The target is a STAS domain-containing protein from Pseudomonas. The site spans a helix, the loop after it and neighboring strands, and the binder is a nanobody.

Target sequence: MSEIHSREEAGRFIAAVQGELNIYSAAQLKDELLAVLGGHQQLDIDLGGVEDFDSSGVQILLMLKREAQRQGRSLTFTQHAPSVREVLDLLNLVAELGDPLVIPLDAAGDRP

Starting nanobody: EVQLVESGGGLVQAGGSLRLSCVASGITVSTAVLAWYRQPPGNERDWVATIGRLLIAYADSVKGRFTVSRDNAKNTLYLQMNSLEPEDTATYYCWDGRYDIWGQGTLVTVSS

Predicted complex (target, then binder):
Amino acid sequence: MSEIHSREEAGRFIAAVQGELNIYSAAQLKDELLAVLGGHQQLDIDLGGVEDFDSSGVQILLMLKREAQRQGRSLTFTQHAPSVREVLDLLNLVAELGDPLVIPLDAAGDRP
Amino acid sequence: EVQLVESGGGLVQAGGSLRLSCVASGITVSTAVLAWYRQPPGNERDWVATIGRLLIAYADSVKGRFTVSRDNAKNTLYLQMNSLEPEDTATYYCWDGRYDIWGQGTLVTVSS
Repeated sequence: MSEIHSREEAGRFIAAVQGELNIYSAAQLKDELLAVLGGHQQLDIDLGGVEDFDSSGVQILLMLKREAQRQGRSLTFTQHAPSVREVLDLLNLVAELGDPLVIPLDAAGDRP
Repeated sequence: EVQLVESGGGLVQAGGSLRLSCVASGITVSTAVLAWYRQPPGNERDWVATIGRLLIAYADSVKGRFTVSRDNAKNTLYLQMNSLEPEDTATYYCWDGRYDIWGQGTLVTVSS
């Protein structure tokens, strides 16, 4: 099950992905996140709520980055959940998809 | 052919309410990713709200006052606007994010 929750902070629009970002949810999430990207010059995609992430999820993140660049829009992935970090580390994609990947040491212990 | 036709705009006093409609053809509203935008006179087009299967999101300026919804049987997207303010004066557009198709717009004027 996947959801997208939105908020604004300091003039930036934030789309938070909750739950699955995998082969079962990828096509729908792609369509909805692309629609959000088209409505905002600056978009943050918060990955902190992603519980299940696979190679289909990686393809969606790469596609979103490419599309943002093509449209001249700013897109940043933030708050990478452990499930996302593990896959990105395994595939050596932290540079491409880790954007300001900042994981405070004590925050890793505080996550419920 | 995908077409979106807005209606329901008009003149309303501040504090009043209006419901805008967007009748779709060539797409199925229940599976689409649709949005409302508005363009105040002499200004750029601003995002108002988005509805898809995974997301319902609102711009901060309209949260709590506007509600986006859809009627799948009538293939229609709605925007219920309550507690209208003069700053809500704009031409309101319906948009399909998959096909990048816009309606022709419906003018809303909010007088003080």

Numbering runs sequentially along each chain, without an antibody scheme. The target's helix runs through Gln28 to Gly39, followed by His40, and the strands supply Ser2 to Glu8 and Phe13. All structures here are modelled, so read every effect on binding as a prediction. Each variant is compared with the reference, the best design so far, initially the starting nanobody.

## Variant 1: Leu55

Problem: What does changing binder leucine 55 to valine do in CDR2?

Solution: Computed binding goes down. Both residues touch target Ile4 and form a backbone hydrogen bond to Glu32, so the contacts do not explain the drop.

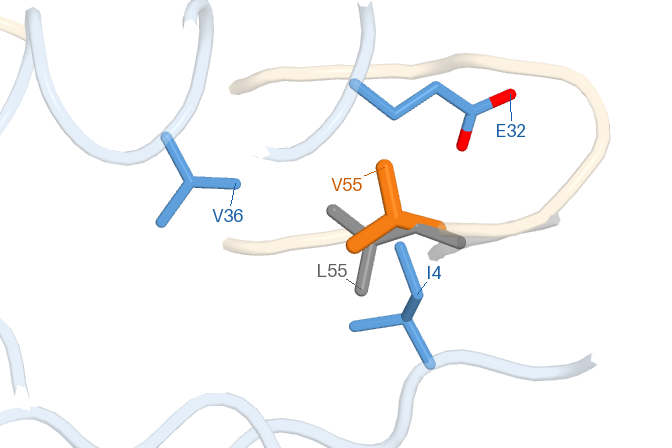
Leucine 55 to valine near target Ile4, Glu32 and Val36, with the old side chain gray, the new one orange and target residues blue. Throughout, dashed lines are the polar contacts of just the one model drawn; the text follows the consensus of the predictions, so the two can differ.

## Variant 2: Val33

Problem: In CDR1, how does valine 33 to threonine fare?

Solution: It is predicted to impair binding. Valine rests against target Asp31 and Glu32, while the variant cannot be placed reliably. Threonine has a similar shape, so its polar hydroxyl may be the difficulty.

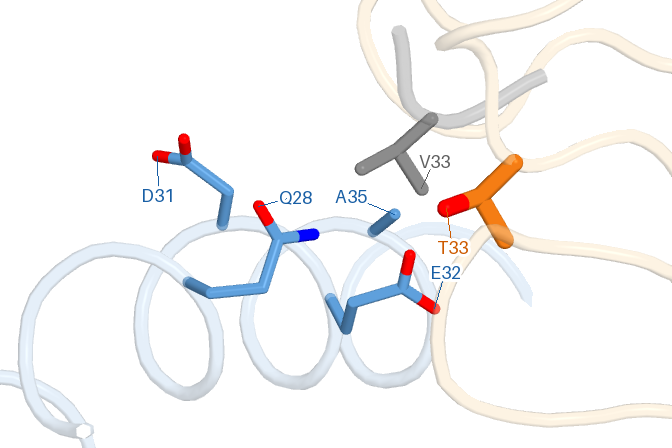
Valine 33 to threonine beside target Asp31 and Glu32.

## Variant 3: Arg98

Problem: What follows from arginine 98 to asparagine in CDR3?

Solution: Computed binding is about the same, and the reference stays. The salt bridge to target Asp31 gives way to glancing contact with Asp31 and Ala35. Binder Trp95 gains target Gly38 and Gly39, perhaps compensating, while binder Val33 and Asp60 lose Asp31 and Glu8, respectively.

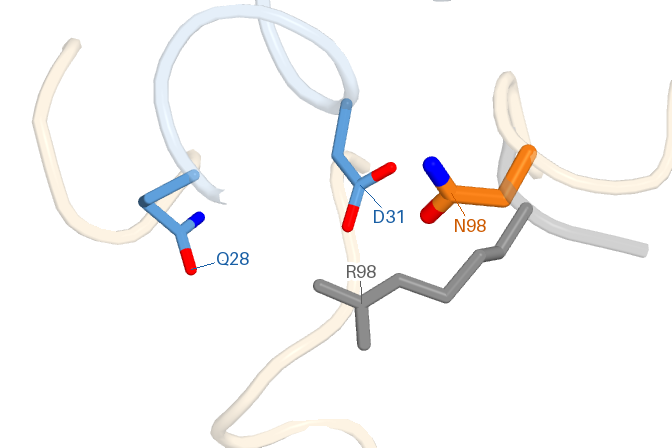
Arginine 98 to asparagine near target Gln28 and Asp31.

## Variant 4: Leu54

Problem: Does swapping isomers, leucine 54 to isoleucine, matter in CDR2?

Solution: The variant is predicted to bind worse. Leucine nestles among target Ser2, Ile4, Gln28, Leu29 and Glu32, with backbone hydrogen bonds to Ile4 and Glu32. Isoleucine yields no dependable model, possibly because it branches closer to the backbone.

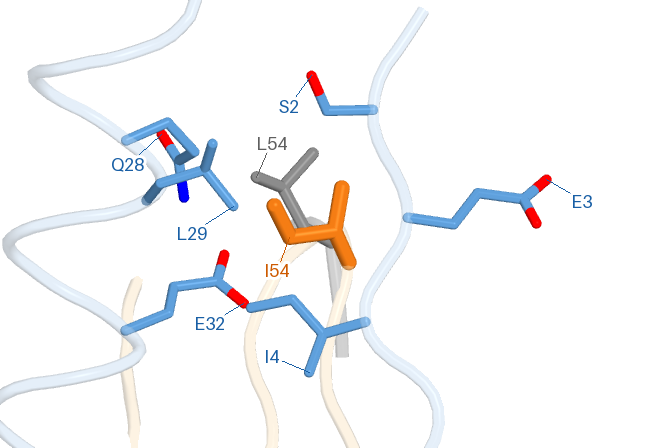
Leucine 54 to isoleucine among target Ile4, Gln28, Leu29 and Glu32.

## Variant 5: Val33

Problem: What is the effect of valine 33 to histidine?

Solution: The modelled interaction gets much weaker. No trustworthy arrangement replaces valine's contacts with target Asp31 and Glu32. A bulky, polar ring plausibly fits poorly against the helix.

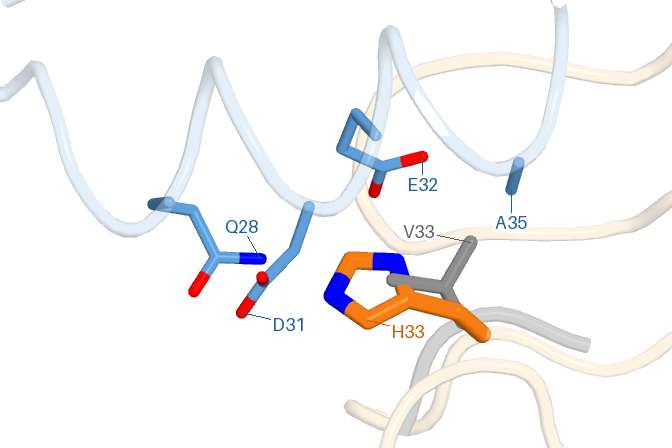
Valine 33 to histidine beside target Asp31 and Glu32.

## Variant 6: Val33

Problem: How about valine 33 to isoleucine?

Solution: Computed binding falls, and the binder's placement is again uncertain. Isoleucine is nonpolar like valine but one carbon larger. Together, the substitutions suggest that this spot beside target Glu32 is sensitive to both size and polarity.

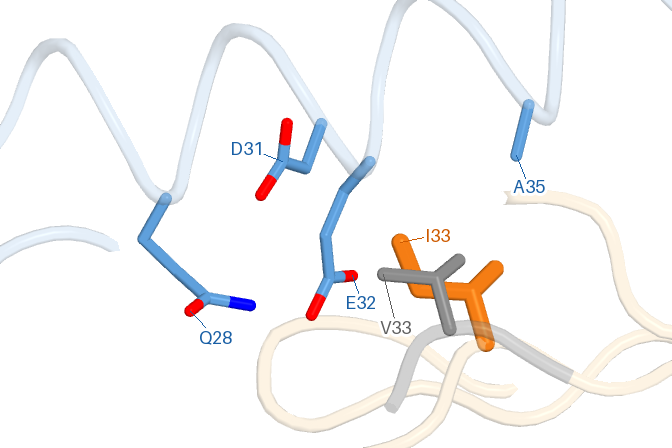
Valine 33 to isoleucine near target Glu32 and Ala35.

## Variant 7: Leu55

Problem: What happens with leucine 55 to methionine?

Solution: This change is predicted to improve binding and enters the reference. Methionine keeps target Ile4 and adds Phe13 and Val36, although the backbone hydrogen bond to Glu32 drops out. Its long, flexible side chain seems able to bridge the hydrophobic surfaces of strands and helix.

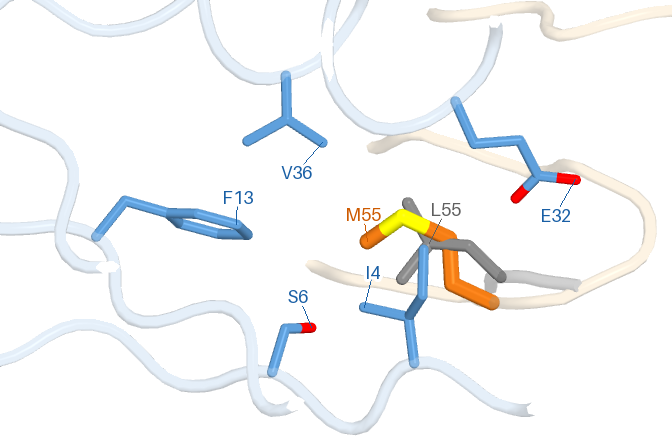
Leucine 55 to methionine among target Ile4, Phe13 and Val36.

## Variant 8: Ile56

Problem: How does CDR2 respond to isoleucine 56 to threonine?

Solution: Computed binding holds level, so isoleucine stays. It only grazes target Ser6, and threonine makes no consistent contact. This side chain probably contributes little to the interface.

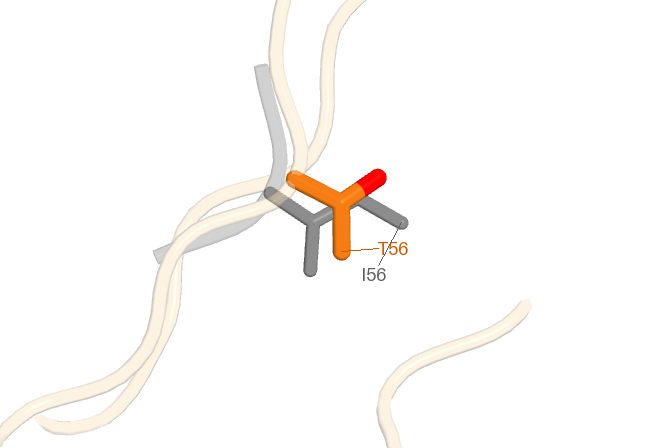
Isoleucine 56 to threonine, with no target residue close enough to draw.

## Variant 9: Ala57

Problem: What comes of alanine 57 to glycine, also in CDR2?

Solution: The modelled interaction gets stronger, and Gly57 is carried forward. Alanine's contact with target Phe13 is replaced by a light touch on Ser6. Binder Trp47, in the framework, gains target Ser6 and Arg7, and Met55 gains Glu32. Binder Asp60 no longer sits close to the like-charged target Glu8, though Trp95 loses Ala35. Removing the methyl may let the binder settle more favorably against the strand.

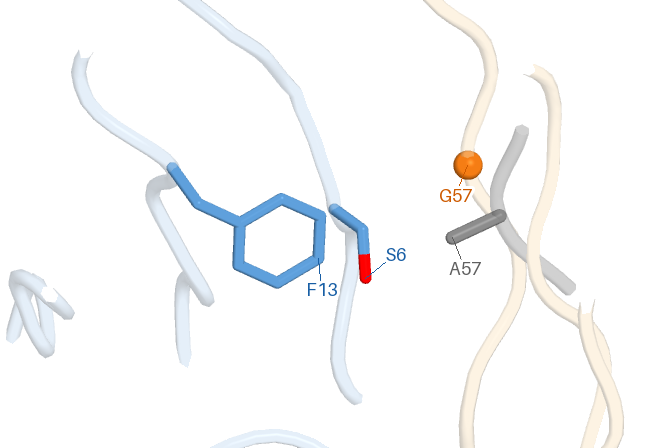
Alanine 57 to glycine near target Ser6 and Phe13.

## Variant 10: Gly57

Problem: How does glycine 57 to aspartate compare?

Solution: Computed binding goes down sharply. Glycine lies just against target Ser6, whereas aspartate gives no reliable complex. There may be too little room for a side chain, particularly a charged one.

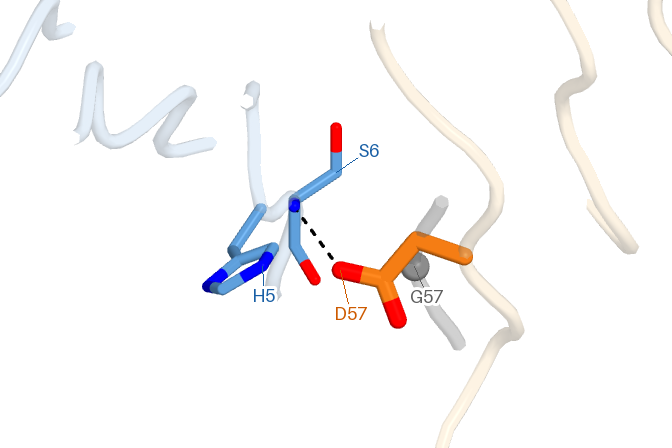
Glycine 57 to aspartate beside target His5 and Ser6.

## Variant 11: Gly97

Problem: In CDR3, what does glycine 97 to tyrosine do?

Solution: The variant is predicted to bind better and becomes the reference. Glycine hardly reaches target Ala35, but tyrosine lies across Ala35, Val36, Gly39 and His40 and hydrogen-bonds to His40. Its ring and hydroxyl appear to suit this largely nonpolar patch with a polar edge. Binder Gly57 also gains a backbone hydrogen bond to target Ser6, while Met55 loses its packing against Glu32.

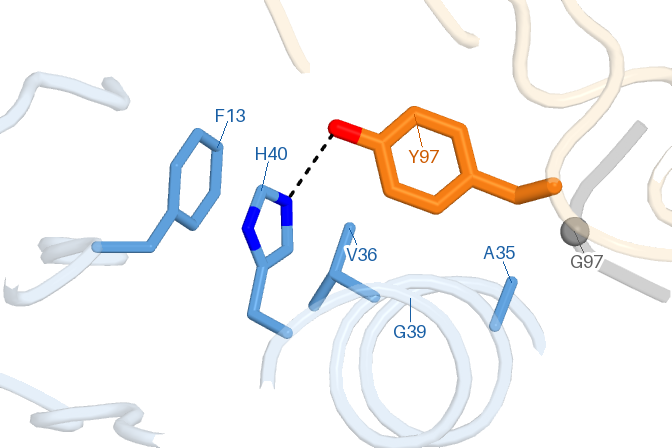
Glycine 97 to tyrosine near target Ala35, Val36, Gly39 and His40.

## Variant 12: Tyr97

Problem: What results from tyrosine 97 to aspartate?

Solution: The modelled interaction weakens. Aspartate still touches target Ala35 and Val36 and hydrogen-bonds to His40, adding a bond to the Gly39 backbone. It no longer packs against Gly39 or His40, which suggests that hydrogen bonds cannot replace the ring's coverage.

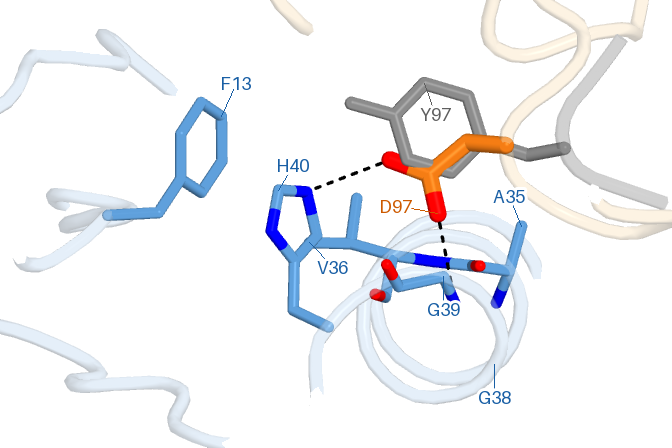
Tyrosine 97 to aspartate near target Val36, Gly39 and His40.

## Variant 13: Tyr97

Problem: And tyrosine 97 to serine?

Solution: This is predicted to impair binding. Serine offers only a hydrogen bond to the backbone of target Ala35, and binder Arg98 loses its salt bridge to target Asp31. The small side chain likely leaves the end of the helix uncovered.

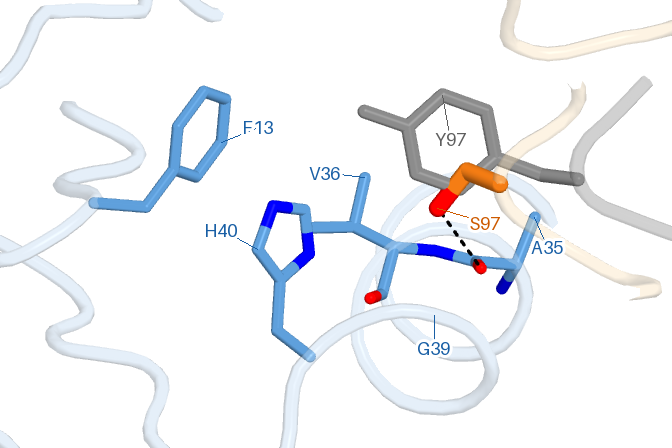
Tyrosine 97 to serine near target Ala35 and His40.

## Variant 14: Leu54

Problem: What is the effect of leucine 54 to valine?

Solution: The variant is predicted to bind far worse. Valine retains the backbone hydrogen bonds and touches target Ile4, Gln28 and Glu32, but misses Leu29. Binder Met55 and Gly57 both lose hold of target Ser6. Like isoleucine, valine branches next to the backbone, so leucine's shape may be what seats this segment.

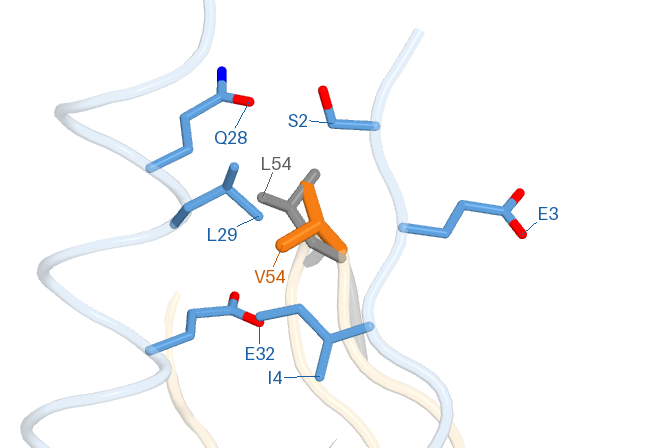
Leucine 54 to valine among target Ile4, Leu29 and Glu32.

## Variant 15: Gly57

Problem: How does glycine 57 to asparagine fare?

Solution: Computed binding drops steeply. Glycine's backbone hydrogen-bonds to target Ser6, while the variant has no dependable placement. Asparagine is neutral, so crowding or lost backbone flexibility fits this position's results better than charge alone.

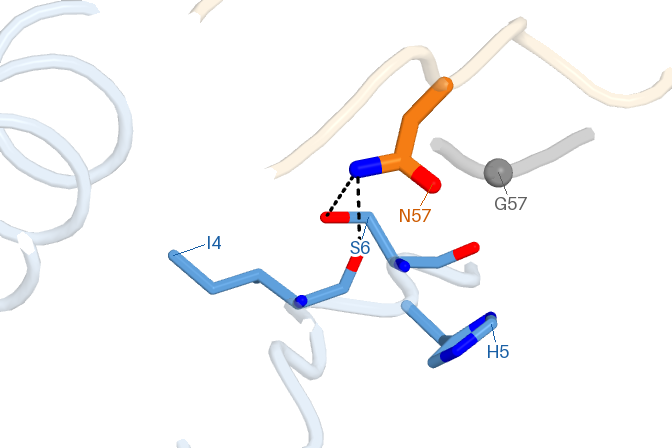
Glycine 57 to asparagine beside target Ile4, His5 and Ser6.

## Variant 16: Met55

Problem: What does methionine 55 to valine do?

Solution: Computed binding is essentially unchanged, and methionine stays. Valine gives up target Ser6 and Val36 but keeps Ile4 and the backbone hydrogen bond to Glu32, which methionine also makes in this reference. Valine lowered predicted binding in the starting design, so Gly57 and Tyr97 may have made this side chain less important.

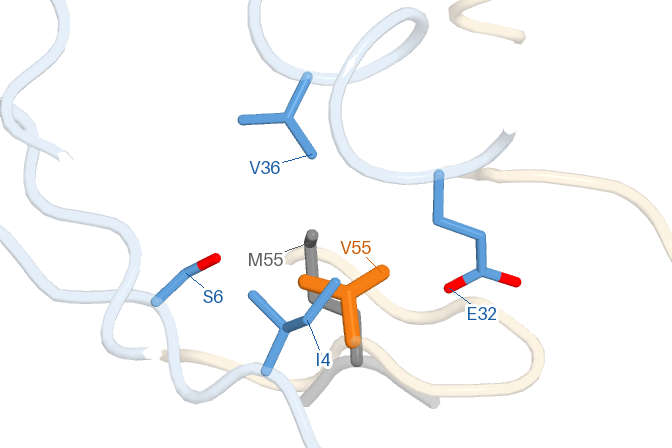
Methionine 55 to valine near target Ile4, Ser6, Glu32 and Val36.

## The resulting design

The best design is variant 11, combining leucine 55 to methionine, alanine 57 to glycine and glycine 97 to tyrosine. It is predicted to bind far better than the start, with a confidently modelled interface.

Final nanobody: EVQLVESGGGLVQAGGSLRLSCVASGITVSTAVLAWYRQPPGNERDWVATIGRLMIGYADSVKGRFTVSRDNAKNTLYLQMNSLEPEDTATYYCWDYRYDIWGQGTLVTVSS

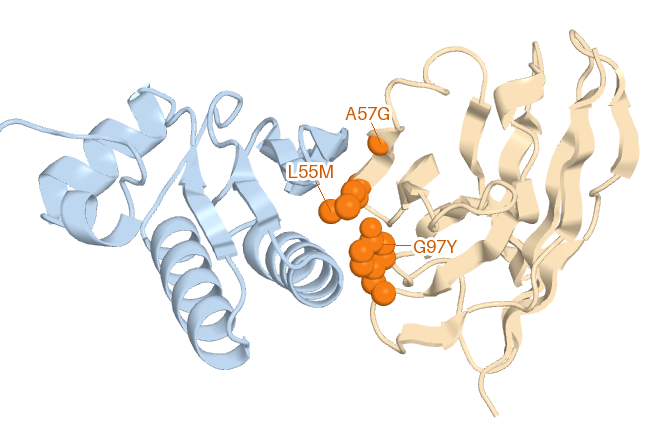
The final complex, with the target pale blue, the binder pale orange and side chains that differ from the start as orange spheres.

## What this target wants

The predictions favor a CDR2 that runs along the target's strand, with binder Leu54, Ile56 and Gly57 forming backbone hydrogen bonds to target Ile4 and Ser6. Position 54 prefers leucine, reaching target Leu29, and position 57 prefers glycine. Methionine suits position 55, though valine does about as well in the final setting. Binder Trp47 covers target Arg7, Glu8 and Phe13.

Along the helix, the models favor small, nonpolar valine at binder position 33 and tyrosine at 97, spanning target Ala35 to His40. The side chain at 56 and the salt bridge from binder Arg98 appear less critical.

The predictions argue against larger or polar residues at 33, branching next to the backbone at 54, aspartate or asparagine at 57, and small polar replacements for the ring at 97.